The target is a Mutator family transposase from Methylobacterium durans, and the binder is a 94-residue miniprotein.

Target sequence: MTPATRCSRTIEHLSALTTSDVAHRVVQALDELEDAYPDRSDRVIAMEDVLQTFVRSRAGKERKAPFARFVYVTINRRLSVVR

Starting binder sequence: SIRELYKNVENAFVEAEFAVEHGNVEPRVKRRFRRVLKRVKRKRKREFKRGESDEEELRRLLEVTLEKMNRVLKSSDPTAVAEELIRELEKFVA

The two are predicted to dock like this:
Amino acid sequence: MTPATRCSRTIEHLSALTTSDVAHRVVQALDELEDAYPDRSDRVIAMEDVLQTFVRSRAGKERKAPFARFVYVTINRRLSVVR
Amino acid sequence: SIRELYKNVENAFVEAEFAVEHGNVEPRVKRRFRRVLKRVKRKRKREFKRGESDEEELRRLLEVTLEKMNRVLKSSDPTAVAEELIRELEKFVA
């Protein structure tokens, strides 16, 4: 299982939770994804893959939901730094 | 551009709002945060629509919000950091 697939599965799992630590766990999953790709080009590709997978997911389609907004904004901010 | 800076500030508020609401933060502090953030958002939106935005103030607001939000996510005492963020945000409302 690739790091991008693992990250996407983690985010999907977290989308179904109501616990108070969801934000921390999303950030941790993204940190682990970025750490898996020391090469900047590979990191961008992996993060874009996770973003596009989320866009197509049930949770990502709820664009105004707080969880979806958080994931979208967080990934895009990280991408702006890496690129 | 000041439009891009304003959008970055709005996005930082989205992240910080989620981090505090879904962090291990005392409910009373979550309520205080919602109130102050709502006021800051209204003031910045009003200023932006009137062409009255202060670029240096927006940059400072962006930096503080992102720094404190990251600490809320990583701190062993997220409530204390959220209270610091509230106090910083209060400086940005009249």

Every structure and every effect described here is computed: the effects reflect an interface score from a structure prediction model, and no experiment has confirmed them.

The first variant carries three swaps, N11S, L73F and K74E. In the starting design, N11 on the binder's first helix packs against the target's V73. On the third helix, L73 sits against A23 and V27 of the target and makes a backbone hydrogen bond to H24, while its neighbor K74 only grazes D31. Swapping in N11S, L73F and K74E together is predicted to leave a much weaker binder of the target, so the starting design remains the best design so far. The model no longer places the complex with confidence, so the new contacts cannot be read. One likely contributor is K74E, which puts a negative charge near the target's own negative D31, but the three swaps are not separated.

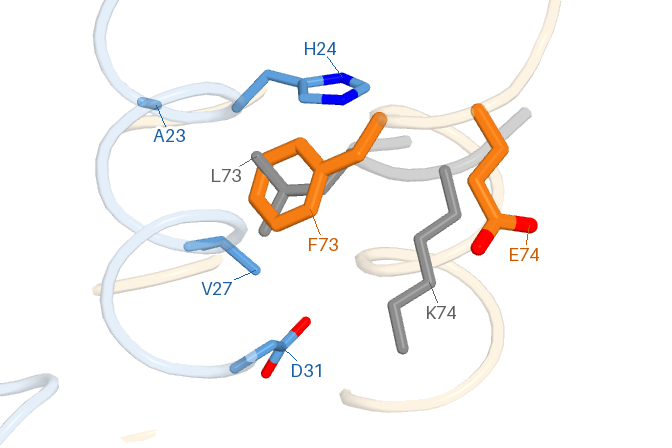
Close-up of L73F and K74E, with the old side chains in gray, the new ones in orange and the target's A23, H24, V27 and D31 in blue. The close-ups each come from a single predicted structure, whose polar contacts are dashed; the text follows the consensus of the predictions, so the two can differ.

The next variant is a single swap, E15Q. E15 lies mid-helix on the binder and is busy: it packs on the target's F70, V73, T74 and R77, hydrogen-bonds to T74 and forms a salt bridge with R77. With the best design so far as the baseline, E15Q is predicted to keep affinity for the target about where it was, and it is not carried forward. Q15 still packs on F70, V73 and R77 and hydrogen-bonds to both T74 and R77. Glutamine is close to glutamate in size and stays polar, which probably makes up for the lost charge.

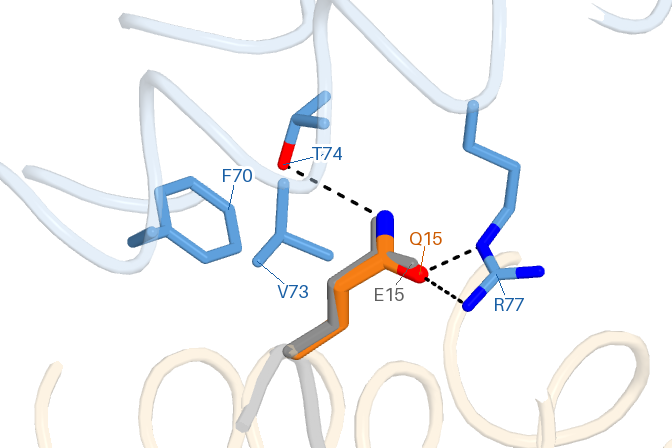
Close-up of E15Q, with the target's F70, V73, T74 and R77.

Now V14P, E15I and F18M are made together. V14 packs on the target's R69 and V73, and E15 has the contacts just described. F18, one turn further along the helix, is buried among V22, A23, P66, F67 and F70. The predicted effect of the three swaps on target engagement is a large reduction, and the best design so far stands. The model offers no dependable placement for the new side chains. Isoleucine at 15 has no polar group to offer T74 or R77, which may be part of the trouble, though the swaps cannot be told apart.

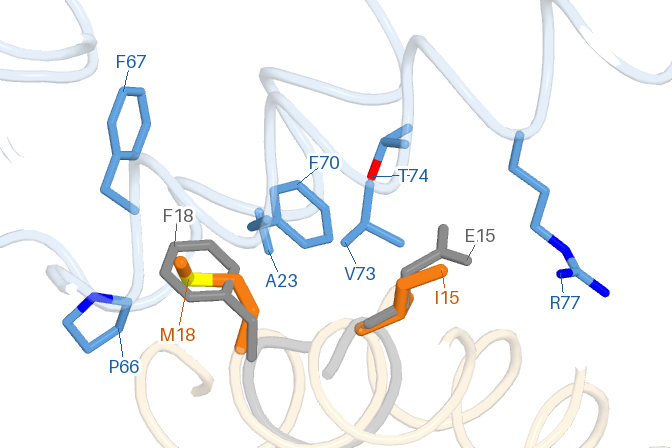
Close-up of F18M and E15I, with the target's A23, P66, F67, F70, V73, T74 and R77.

A19I is tested alone. A19 follows F18 on the first helix, and its small side chain makes only slight contact with the target's A23. It is through A19I that the binder is modified, and its predicted affinity for the target rises; the swap is kept. I19 now packs on F70, and L73 of the binder gains a contact with H24. The larger nonpolar side chain probably gives the aromatic F70 more surface to rest against.

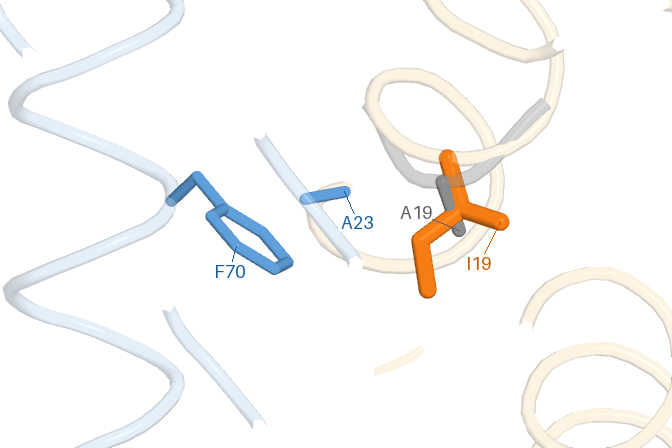
Close-up of A19I, with the target's A23 and F70.

To that design the next variant adds A12L and G23S. A12, on the first helix, has no steady contact with the target, and G23, in the loop after that helix, lies lightly against S20. Swapping in A12L and G23S is predicted to leave the binder a stronger binder of the target, and both are carried forward. L12 just reaches R77, and S23 pairs backbone to backbone with S20. That hydrogen bond may help, but the two swaps arrive together and neither can be given the credit.

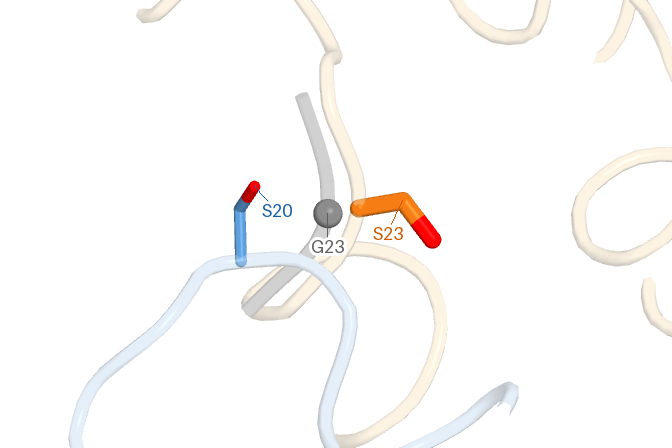
Close-up of G23S, with the target's S20.

N11S returns in the next variant, joined by E15D and L73I. N11 still packs on V73, E15 keeps its packing, hydrogen bond and salt bridge, and L73 now rests on A23, H24 and V27. With the best design so far as the baseline, this trio is predicted to lower affinity for the target sharply, and it is dropped. The pose is too uncertain to show what the new residues do. Aspartate keeps the charge of E15 but is shorter, so it may reach T74 and R77 less well.

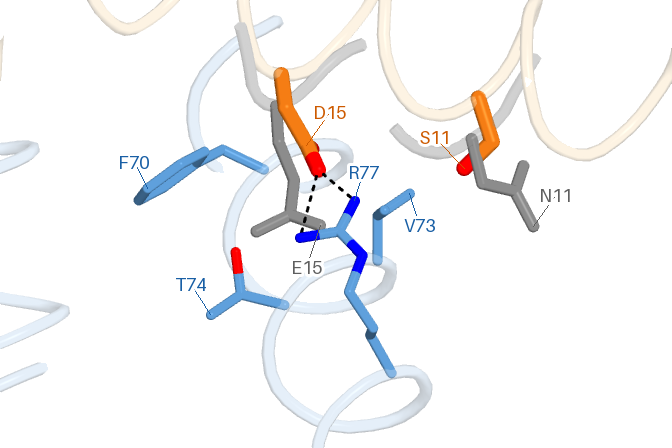
Close-up of E15D and N11S, with the target's F70, V73, T74 and R77.

E15N, F18M and L66W come next. E15 and F18 hold their usual places against the target, while L66, on the third helix, touches R77 only lightly. The predicted effect on target engagement is again a large reduction, and the best design so far is unchanged. No new contacts can be trusted. Asparagine is polar but shorter than glutamate, and methionine lacks the aromatic ring of F18; either could matter, as could the bulky tryptophan.

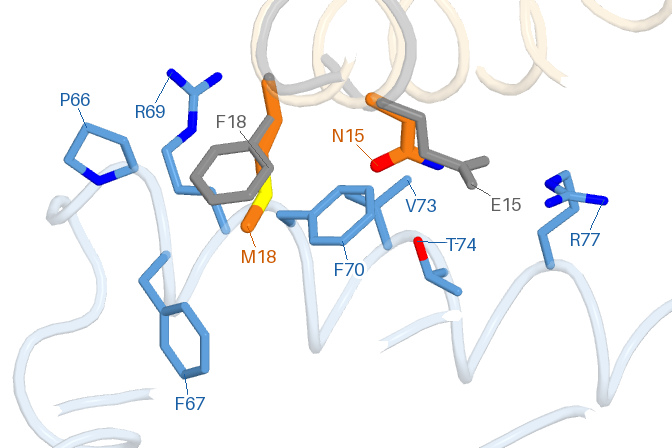
Close-up of E15N and F18M, with the variant laid onto the earlier design's pose and the target's P66, F67, R69, F70, V73, T74 and R77.

The following variant combines V14H, E15A and L73Q. V14 packs on R69 and V73, E15 on F70, V73, T74 and R77, and L73 on A23, H24 and V27. It is through V14H, E15A and L73Q that the binder is modified, and its predicted affinity for the target falls steeply, so none is kept. The model again loses its confident placement. Alanine can neither hydrogen-bond through its side chain nor pair with R77, a plausible share of the loss, but only a share that the grouping leaves unproven.

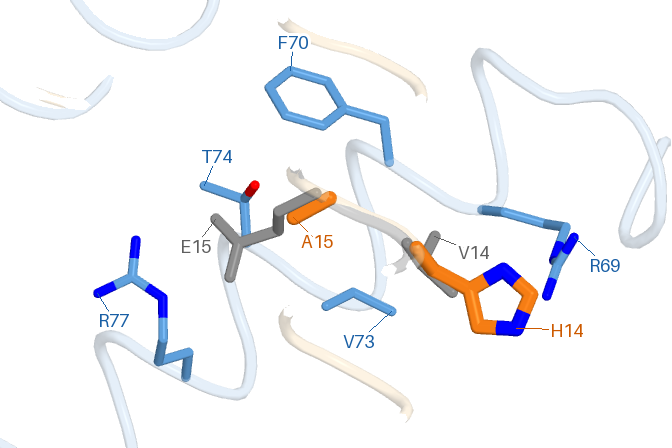
Close-up of E15A and V14H, with the variant laid onto the earlier design's pose and the target's R69, F70, V73, T74 and R77.

K74R is a single swap on the third helix, where K74 has no steady contact with the target. Swapping it in is predicted to leave the binder about equally good, so the lysine stays for now. R74 does form a salt bridge with D31, a sensible match of opposite charges, yet that gain alone does not move the prediction.

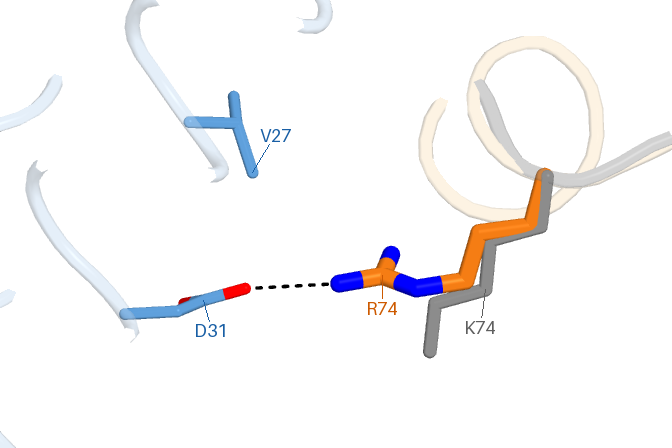
Close-up of K74R, with the target's V27 and D31.

F18L and L66Y are made together. F18 packs on V22, A23, P66, F67 and F70, and L66 grazes R77. With the best design so far as the baseline, the pair is predicted to lower affinity for the target greatly, and it is rejected. The new contacts cannot be read. Leucine is nonpolar but smaller than phenylalanine and has no ring, so it probably fills the aromatic pocket less well, though L66Y may share the blame.

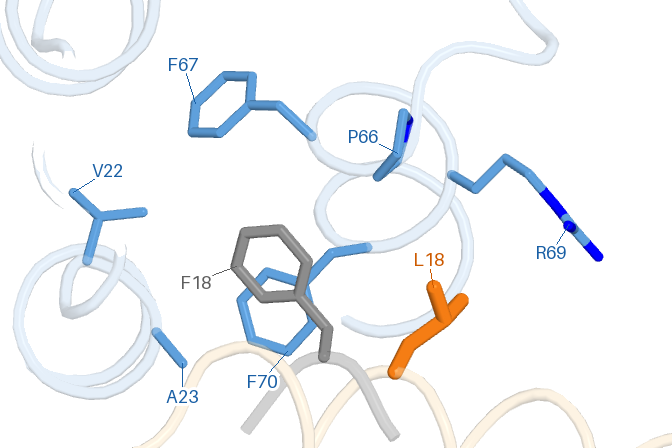
Close-up of F18L, with the target's V22, A23, P66, F67, R69 and F70.

The next variant brings K74R back alongside K49R and L73P. K49, on the second helix, and K74 have no steady target contact, while L73 packs on A23, H24 and V27. The predicted effect on target engagement is an improvement over the best design so far, and all three swaps are carried forward. P73 packs on H24 and V27 and makes a backbone hydrogen bond to H24. R74 packs on V27 and pairs with D31, though it also sits near the like-charged R78. Elsewhere, H22 of the binder gains backbone pairing with the target's V22 and A23, and L66 packs on R77. Since K74R alone changes little, the gain probably needs L73P, K49R or the combination.

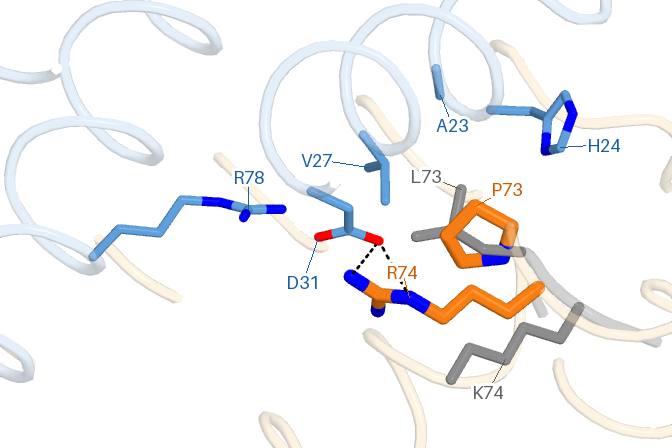
Close-up of L73P and K74R, with the target's A23, H24, V27, D31 and R78.

I19Q revisits position 19 on its own, where I19 packs on F70. It is through I19Q that the binder is modified, and its predicted affinity for the target falls by a large margin; the isoleucine stays. Q19 still packs on F70 and also on A23, but H22 loses its backbone bond with V22. A polar side chain is probably a poor partner for these nonpolar neighbors, even where contact persists.

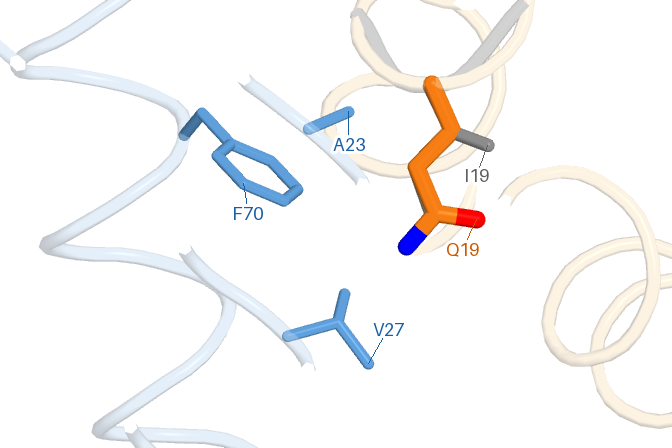
Close-up of I19Q, with the target's A23, V27 and F70.

F18Y, L66M and R74Q are combined next. F18 fills its pocket of V22, A23, P66, F67 and F70, L66 packs on R77, and R74 packs on V27 and pairs with D31. Swapping in all three is predicted to leave the binder a far weaker binder of the target, and none is kept. Y18 touches the same five residues as F18 did, so lost packing there is not the explanation. M66 only brushes R77, and Q74, being uncharged, gives up the salt bridge with D31. H22 loses both backbone bonds, and P73 no longer packs on V27. The decline may come from any of these.

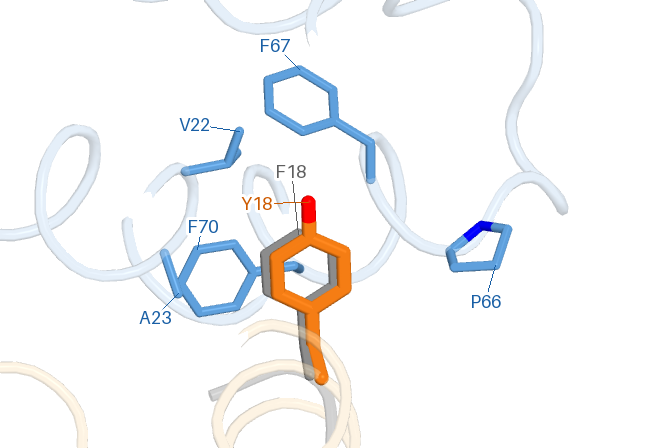
Close-up of F18Y, with the target's V22, A23, P66, F67 and F70.

F18H is paired with N70E. F18 has the same five partners, and N70, on the third helix, lies lightly against R77. With the best design so far as the baseline, this pair is predicted to lower affinity for the target severely, and it is set aside. The placement is unreliable. Histidine is aromatic but more polar than phenylalanine, which may suit the greasy pocket badly; a negative E70 near R77 looks reasonable on charge, so the contacts give no case against it.

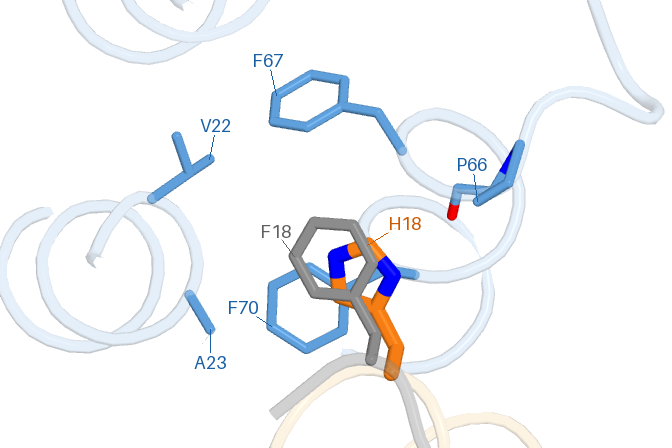
Close-up of F18H, with the target's V22, A23, P66, F67 and F70.

The next variant holds F18Y, L66I and N70L. F18 sits in its pocket, L66 packs on R77, and N70 just touches R77. The predicted effect on target engagement is a large reduction, and the best design so far holds. No confident contacts remain to compare. The hydroxyl group that tyrosine adds may be unwelcome among nonpolar side chains, but the other two swaps could contribute.

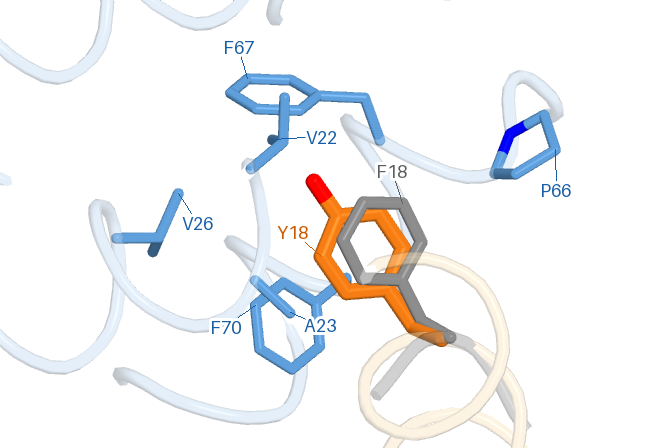
Close-up of F18Y, with the variant laid onto the earlier design's pose and the target's V22, A23, V26, P66, F67 and F70.

E15L, F18Y and N70I follow. E15 still bonds with T74 and R77, F18 keeps its pocket, and N70 its light touch on R77. It is through these three swaps that the binder is modified, and its predicted affinity for the target drops heavily; they are discarded. The complex is not placed with confidence. Leucine's nonpolar side chain cannot replace E15's polar bonds, a likely but unisolated cause.

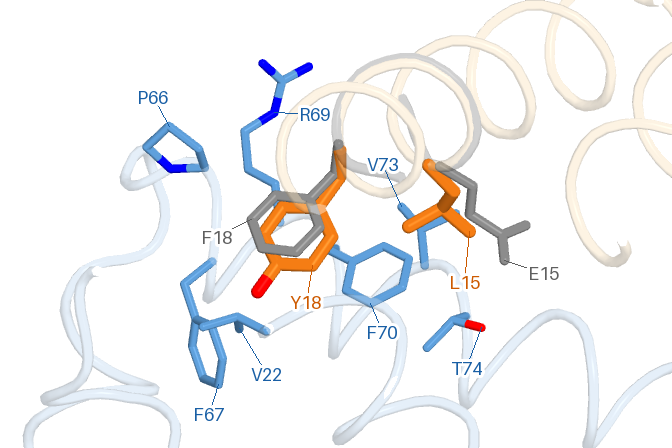
Close-up of E15L and F18Y, with the variant laid onto the earlier design's pose and the target's V22, P66, F67, R69, F70, V73 and T74.

I2S, V25I and L62E lie on the first helix, in the loop after it and on the third helix, and none of the original residues steadily touches the target. Swapping in the three is predicted to leave the binder a stronger binder of the target, and they are carried forward. The new residues make no steady target contact either. N24 gains a backbone hydrogen bond to D21, while P73 loses its bond to H24. This exchange does not clearly explain the gain, and no single swap can be credited.

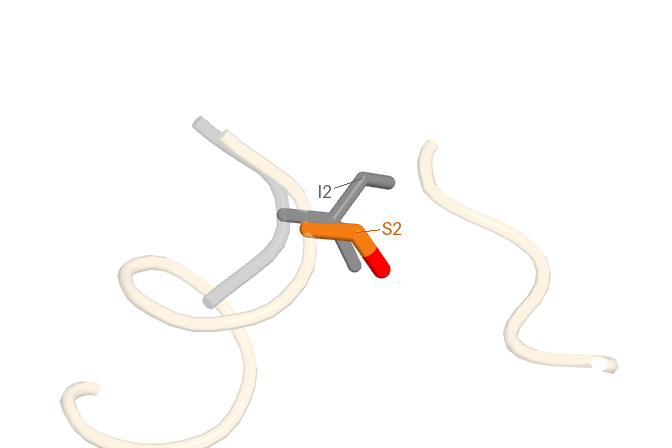
Close-up of I2S, where no target residue is close enough to be drawn.

That is the last variant, and it is the best design overall, predicted to bind far better than the starting one. It carries I2S, A12L, A19I, G23S, V25I, K49R, L62E, L73P and K74R.

Final binder sequence: SSRELYKNVENLFVEAEFIVEHSNIEPRVKRRFRRVLKRVKRKRKREFRRGESDEEELRRLEEVTLEKMNRVPRSSDPTAVAEELIRELEKFVA

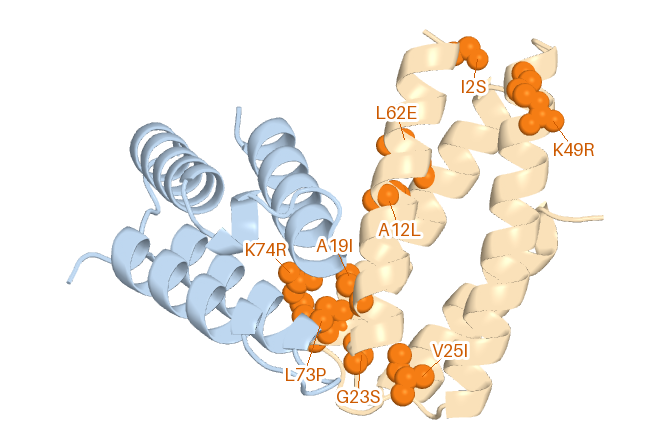
The whole final complex, with the target in pale blue, the binder in pale orange and the side chains that differ from the start as orange spheres.

What this target wants, as far as the predictions go, is a first helix with a nonpolar face and one well-placed polar residue. Position 18 carries the center: the predictions favor phenylalanine among V22, A23, P66, F67 and F70, and every variant with methionine, leucine, tyrosine or histidine there fares far worse, though always with other swaps. Position 19 is the clearest lesson, since both tests are single swaps: a large nonpolar side chain against F70 is favored, and glutamine is to be avoided. Position 15 wants a polar side chain long enough for T74 and R77. Glutamate and glutamine score alike, while shorter or nonpolar replacements appear only in failing groups. N11 and V14 are best left alone for now, as their swaps are never tested singly.

On the third helix, proline at 73 and arginine at 74 belong to a favored combination, with arginine facing D31; a negative charge at 74 is a doubtful choice. L66 and N70, both near R77, have no replacement that succeeds, but none is tried alone. In the loop, S23 and its neighbors offer backbone bonds to S20 and D21, worth preserving even though their separate value is unknown.